User: How does a nanobody grip a patch where exposed backbone and charged side chains lie beside greasy ones? Polar groups need partners when they lose their water, while hydrocarbon needs a close fit. My target is a bacterial protein containing a pyridine nucleotide-disulphide oxidoreductase dimerisation domain.

Target sequence: MAYTGLNEVEARRAGFHPVSGFVTVQSRATAYPGASPIHIRLVADRPTGRLLGAQMVGKEGAVGRTNVVAACLHRPTPLEELALMDLCYAPPFSPSWDPLHIAAQECLKKF

Starting nanobody: QVQLQESGGGLVQPGGSLRLSCAASGTTLSNRRMGWYRQAPGKERELVASINGYDKPFYAESVEGRFTISRDNVKNTLYLQMNSLKPEDTAMYYCRDFYTDSWGQGTQVTVSS

Co-folded model of the target and the binder:
Amino acid sequence: MAYTGLNEVEARRAGFHPVSGFVTVQSRATAYPGASPIHIRLVADRPTGRLLGAQMVGKEGAVGRTNVVAACLHRPTPLEELALMDLCYAPPFSPSWDPLHIAAQECLKKF
Amino acid sequence: QVQLQESGGGLVQPGGSLRLSCAASGTTLSNRRMGWYRQAPGKERELVASINGYDKPFYAESVEGRFTISRDNVKNTLYLQMNSLKPEDTAMYYCRDFYTDSWGQGTQVTVSS
Repeated sequence: MAYTGLNEVEARRAGFHPVSGFVTVQSRATAYPGASPIHIRLVADRPTGRLLGAQMVGKEGAVGRTNVVAACLHRPTPLEELALMDLCYAPPFSPSWDPLHIAAQECLKKF
Repeated sequence: QVQLQESGGGLVQPGGSLRLSCAASGTTLSNRRMGWYRQAPGKERELVASINGYDKPFYAESVEGRFTISRDNVKNTLYLQMNSLKPEDTAMYYCRDFYTDSWGQGTQVTVSS
């Protein structure tokens, strides 16, 4: 279990207008050994799309992806940047479909 | 180079309507967070409305129910329909592309009898 930044309650107390996106996806492509479910909640500010926080649960990959969000929180970062962020992934034809991209897209749909 | 150009401002009586336009060049508006801000004399610039790439809008409480943000991806243009205008809406209105953090030059809206 990992988290960074603000949850919805904390965001409201800080004067933001939070919106959350929640997804359950595989930590890796299902063709690769070690794929397991990862549950991702992203919290963003509705007026500006600013990323405010994340909470994640999974057997693998939750801490690493939470650190990506933590790095984004060092400055005001629109959720749209996370959705398009080029995250390194190893295979020769590595499309950027990271669970974080999926979570950001789903959160943007909830606005 | 991204350029944003606002138009459609002017002088209108209280209760009247205006439609602001923001034409973009050097970028496309599709799938981008865009917004309208305003700045009255002696005040800080404030967010009026925004729209994300899924056309989900946000409105400041002061304009909720009176203003509508929209975009036309074919014309590459952002709009703000302003109805039931009040003297308090008098300001310079600015278009913003949140992705590039680009701003237009502004268009003046004056609501006066």

Model: Every structure and binding effect here is computed, not measured. Numbering runs sequentially along each chain, with no antibody scheme.

In the starting model, the binder's CDR1 residue R33 forms a salt bridge with target E80 and a hydrogen bond to the backbone of target T48. In CDR2, S50 and N52 bond to the backbone of target P47 and L108, while Y54, K56 and F58 rest on nearby side chains. CDR3 contributes F98 and Y99.

User: What if the binder takes R to M at position 33, S to D at 50, Y to D at 54 and K to N at 56?

Model: This design is predicted to bind far worse, and no reliable pose emerges. Methionine cannot form the salt bridge to target E80, and aspartate lacks the ring that covered target L108 and K109. Either could matter, but the four mutations cannot be separated.

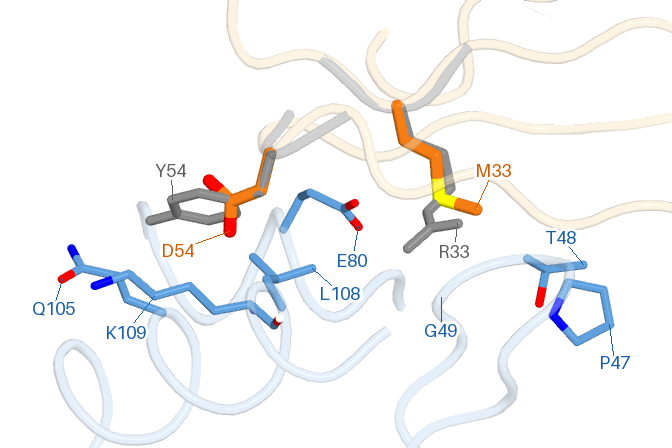
R to M at position 33 and Y to D at 54 on the earlier pose near target E80 and L108, with old side chains gray, new ones orange and target residues blue. Throughout, dashed lines are the polar contacts of just the one model drawn; only those that persist from model to model count as bonds in the text.

User: And K to R at position 56 alone?

Model: Predicted binding is essentially unchanged. Arginine keeps lysine's contact with target F111 and adds a hydrogen bond to the backbone of target K109, without an evident payoff. The starting design remains the best so far.

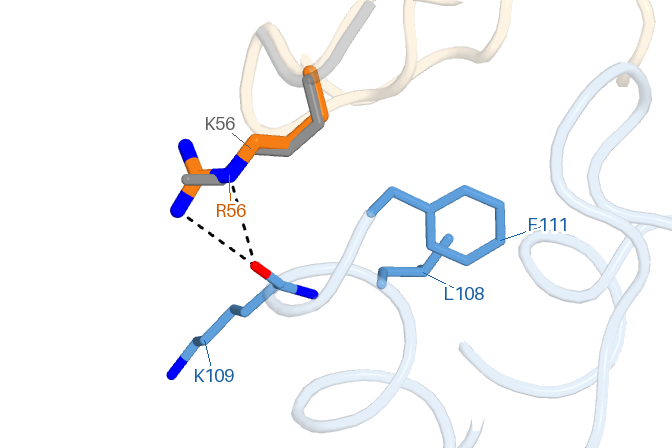
K to R at position 56, beside target K109 and F111.

User: How about F to V at position 98 with Y to D at 99?

Model: The pair is predicted to destabilize the complex severely, leaving the pose uncertain. These CDR3 rings lay against target T48 and L84. Valine may be too short, or aspartate unwelcome near leucine, and neither mutation is kept.

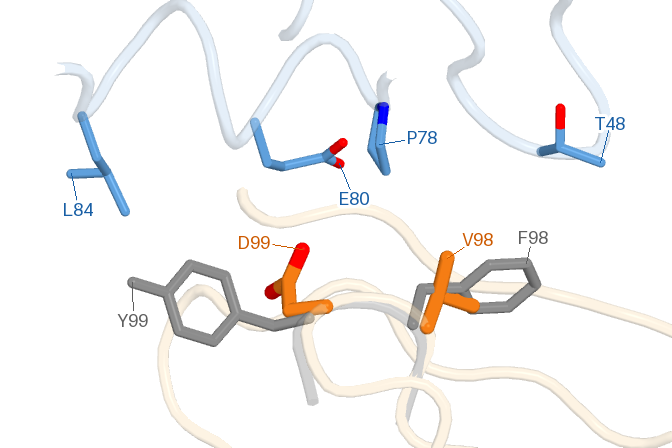
F to V at position 98 and Y to D at 99 on the earlier pose, near target T48 and L84.

User: What does R to H at position 33 do?

Model: It is predicted to improve binding greatly, making this the best design so far. Histidine still touches target T48, G49 and E80, but trades the salt bridge for a hydrogen bond to E80, and bonds to the backbone of P47 and G49 instead of T48. Elsewhere, binder N52 gains contact with target F111, and the backbones of binder G53 and P57 bond to target E80 and R46. The compact ring plausibly lets CDR2 settle closer.

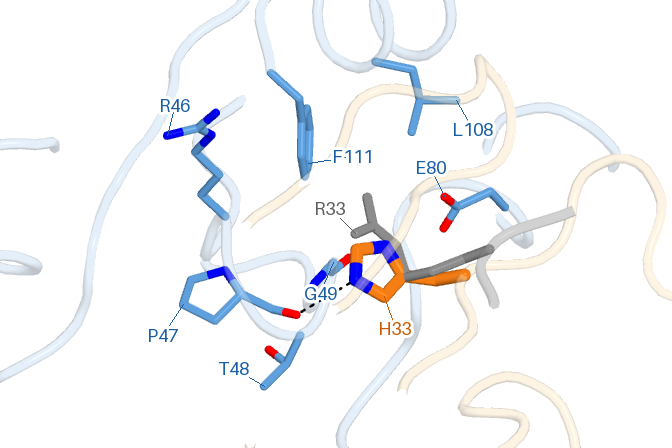
R to H at position 33, among target P47, T48, G49 and E80.

User: On that design, what about R to H at position 32 and Y to G at 99?

Model: The result is superior by the score, so both mutations carry forward. Position 32 only grazes target E80 either way. Y99, by now resting on target E81, gives way to a glycine that just brushes target P78. These contacts do not explain the gain.

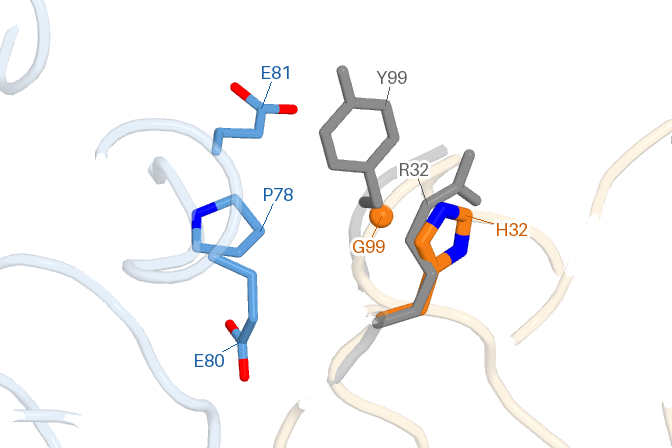
R to H at position 32 and Y to G at 99, near target P78, E80 and E81.

User: Suppose we combine N to E at position 31, H to M at 33, K to V at 56 and F to H at 98.

Model: That is predicted to impair binding badly, with no dependable pose, and is dropped. Methionine cannot reproduce histidine's hydrogen bonds, a likely cost. However, the other mutations alter residues touching target L84, K109, F111 and T48, so blame may be shared.

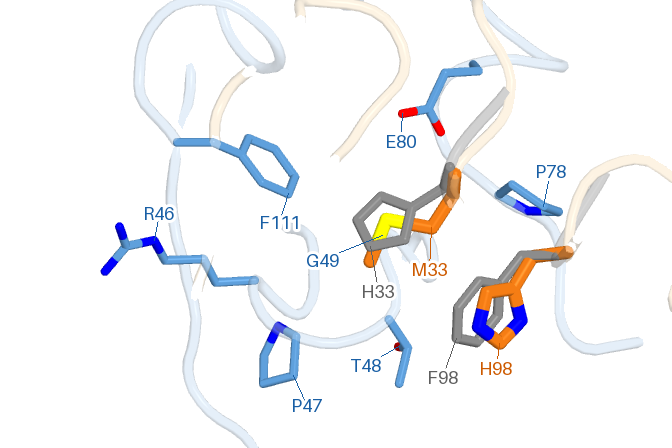
H to M at position 33 and F to H at 98 on the earlier pose, near target T48, G49 and E80.

User: What about just Y to I at position 54?

Model: It is far inferior by the score to the best design so far. Tyrosine spans target Q105, L108 and K109. The smaller isoleucine might cover too little in this setting, though the model offers no trustworthy pose to check.

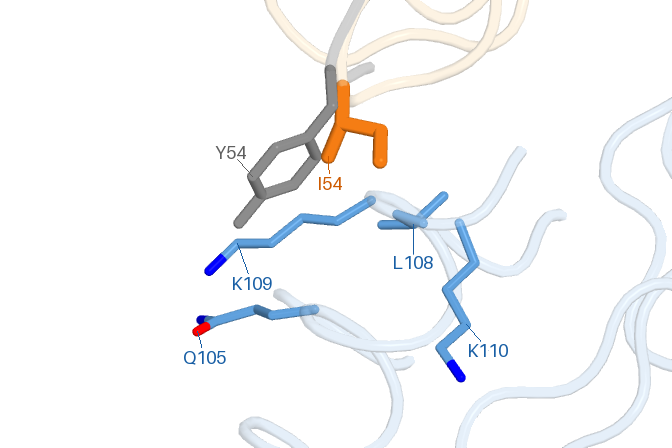
Y to I at position 54 on the earlier pose, facing target Q105, L108 and K109.

User: And Y to W at position 54?

Model: This too is predicted to bind much worse, without a settled pose. Tryptophan's double ring may fit poorly against the target helix around L108, so extra greasy surface does not seem sufficient. Tyrosine stays.

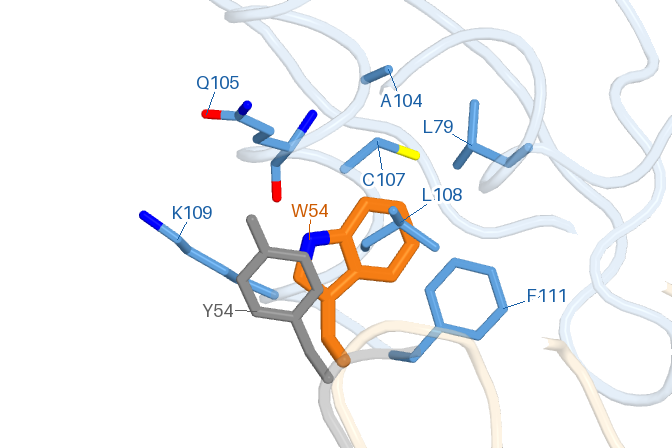
Y to W at position 54 on the earlier pose, near target Q105, L108 and K109.

User: What if Y to I at position 54 comes with K to R at 56?

Model: The score is about level with the best design so far, which stands. Isoleucine contacts target L108 and K109 but misses Q105, while arginine bonds to the K109 backbone. Since isoleucine alone fares so poorly, arginine appears to compensate, perhaps by anchoring the loop.

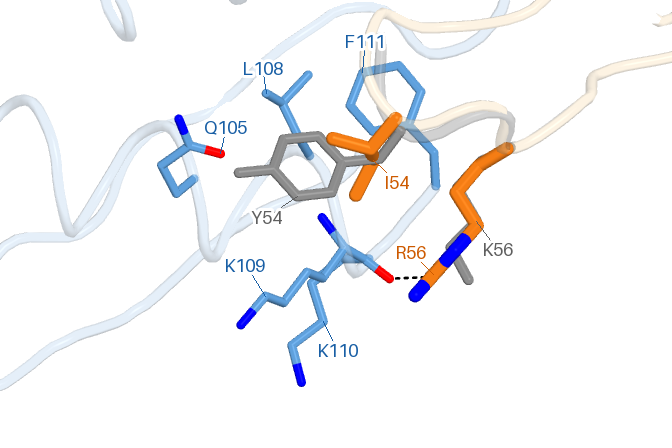
Y to I at position 54 and K to R at 56, against target L108, K109 and F111.

User: How does N to S at position 52 fare?

Model: It is predicted to bind worse and is not kept. Asparagine bonds to the backbone of target L108 and nestles against L108 and F111. Serine, apparently too short, loses that bond and only skims target E80 and F111. Binder K56 also loses touch with target K109.

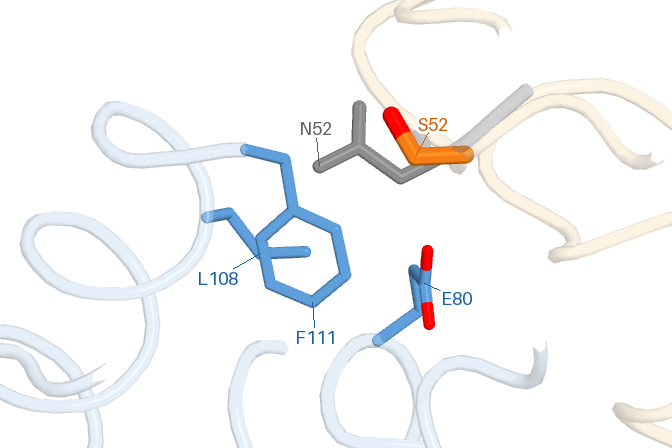
N to S at position 52, near target E80, L108 and F111.

User: What about H to N at position 33?

Model: The mutation is predicted to destabilize the complex greatly, and no convincing pose remains. Asparagine can form hydrogen bonds, but may lack the reach and flat ring with which histidine links the target's P47 and G49 backbone to E80. Histidine stays.

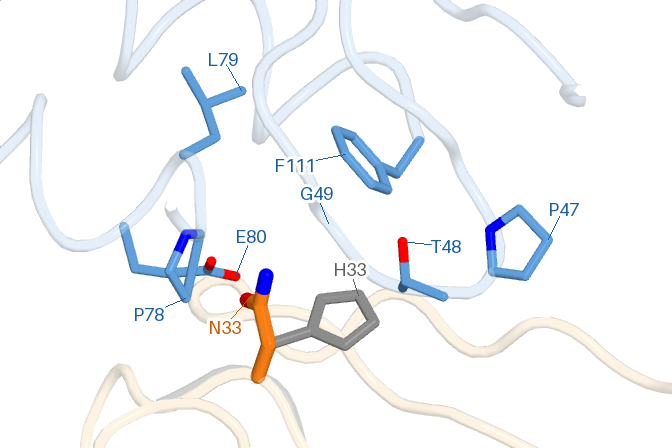
H to N at position 33 on the earlier pose, near target P47, G49 and E80.

User: Take N to F at position 52, Y to W at 54, K to H at 56 and G to R at 99.

Model: Together they are predicted to impair binding severely, leaving the pose unresolved, and none is retained. Phenylalanine cannot make asparagine's bond to target L108, and tryptophan at 54 already fares poorly alone. The other two cannot be judged from this design.

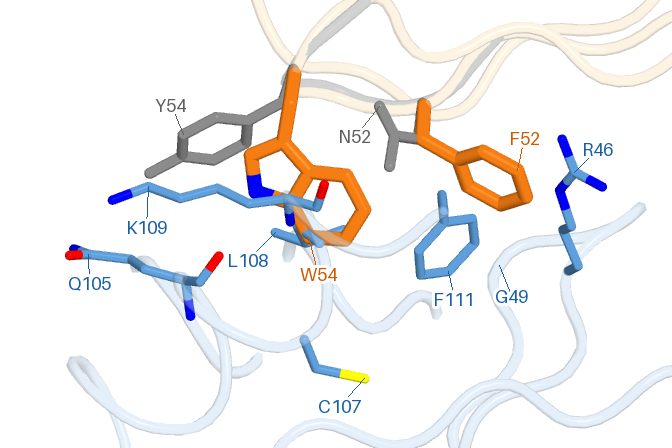
N to F at position 52 and Y to W at 54 on the earlier pose, near target L108, K109 and F111.

User: And L to I at position 29, Y to I at 54, K to R at 56 and F to W at 58?

Model: This combination is predicted to bind better and becomes the best design so far. I54 and R56 make the same contacts as when paired alone, which was neutral, so the gain seems to need I29, W58 or both. Position 29 has no lasting target contact. Tryptophan lies on target R46 and P47, as phenylalanine did, and might cover them more fully, but its effect is not isolated.

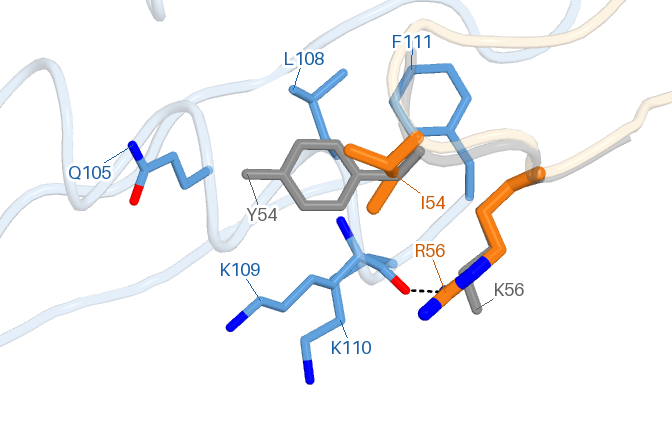
Y to I at position 54 and K to R at 56, beside target L108, K109 and F111.

User: From there, what about H to L at position 33, I to Y at 54, W to V at 58 and F to Q at 98?

Model: The design is far inferior by the score, cannot be placed with confidence and is set aside. Leucine forfeits histidine's hydrogen bonds, while valine and glutamine remove rings from target R46, P47 and T48. Any of these losses could contribute.

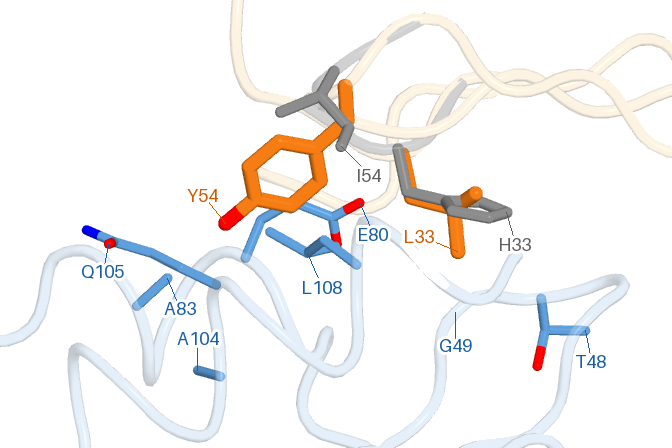
H to L at position 33 and I to Y at 54 on the earlier pose, near target G49, E80 and L108.

User: What does I to Y at position 54 do with P to N at 57?

Model: Predicted binding hardly moves, so I54 and P57 stay. Tyrosine regains target Q105, and position 57 still bonds to target R46 through its backbone, which needs no particular side chain. Binder H33 loses its contact and bond with target E80, so gains and losses may cancel.

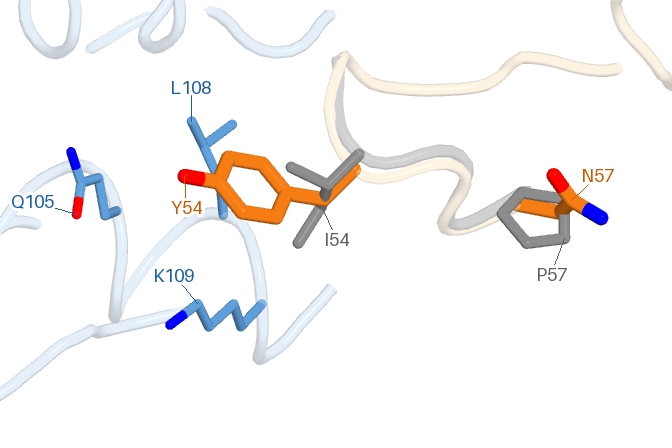
I to Y at position 54 and P to N at 57, with target Q105, L108 and K109.

User: How about N to W at position 52?

Model: It is predicted to bind far worse, with no credible pose, and is dropped. Tryptophan probably crowds the space by target L108 and F111 and gives up asparagine's backbone bond. Taken with serine, this suggests that both size and hydrogen bonding matter here.

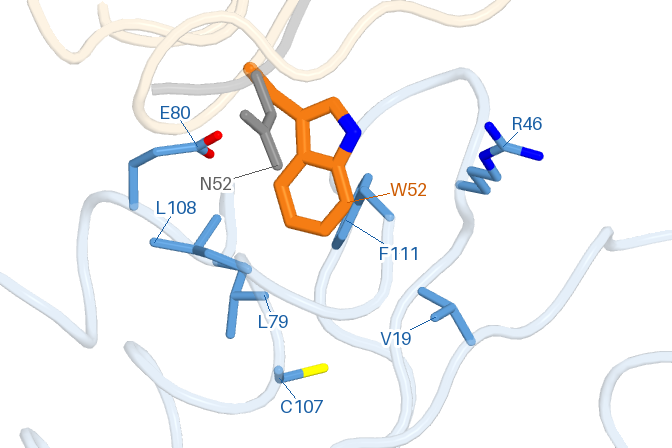
N to W at position 52 on the earlier pose, near target L108 and F111.

User: And R to D at position 56?

Model: This is predicted to destabilize the complex markedly, so arginine stays. Aspartate keeps none of its contacts with target K109 and F111. The pose shifts, and binder H33 and N52 lose their bonds to the backbone of target G49 and L108. A short acid cannot donate arginine's hydrogen bond, and may be repelled by the chain-terminal carboxylate of target F111.

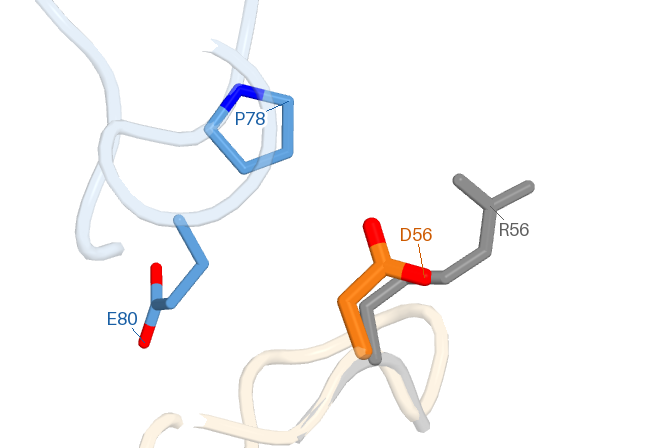
R to D at position 56, with the old binder laid onto the new pose and target P78 and E80 drawn.

User: What happens with S to R at position 50?

Model: The mutation is predicted to impair binding heavily, and no firm pose results. Serine bonds to the backbone of target P47. Arginine is probably too bulky there, and would bring positive charge near target R46. Serine stays.

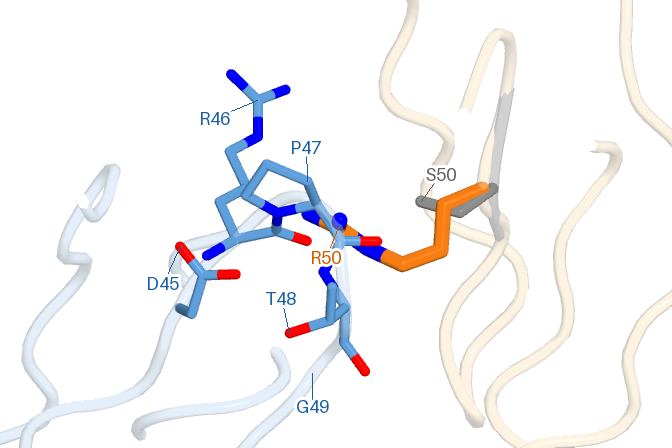
S to R at position 50 on the earlier pose, near target R46, P47 and T48.

User: Which design comes out best overall?

Model: The one carrying I29, H32, H33, I54, R56, W58 and G99. It is predicted to bind far better than the start, with a confidently modelled interface.

Final nanobody: QVQLQESGGGLVQPGGSLRLSCAASGTTISNHHMGWYRQAPGKERELVASINGIDRPWYAESVEGRFTISRDNVKNTLYLQMNSLKPEDTAMYYCRDFGTDSWGQGTQVTVSS

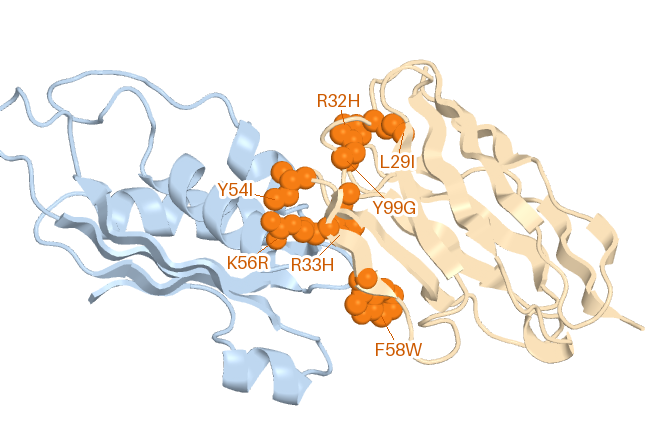
The final complex, with the target pale blue, the binder pale orange and side chains that differ from the start as orange spheres.

User: So what does this target want from a binder?

Model: The predictions favor well-fitted hydrogen bonds to its exposed backbone, with packing around them. On the binder, that means histidine at 33 for target P47, G49 and E80, a small serine at 50 for P47, and asparagine at 52 for L108. Position 56 suits a long, positive side chain over target K109 and F111, preferably arginine if 54 is isoleucine rather than tyrosine. Aromatic rings at 58 and 98 cover target R46, P47 and T48, though neither is tested alone, and 99 can do without one.

The predictions argue against replacing H33, shrinking N52, large side chains at 50 and 52, tryptophan at 54 and aspartate at 56.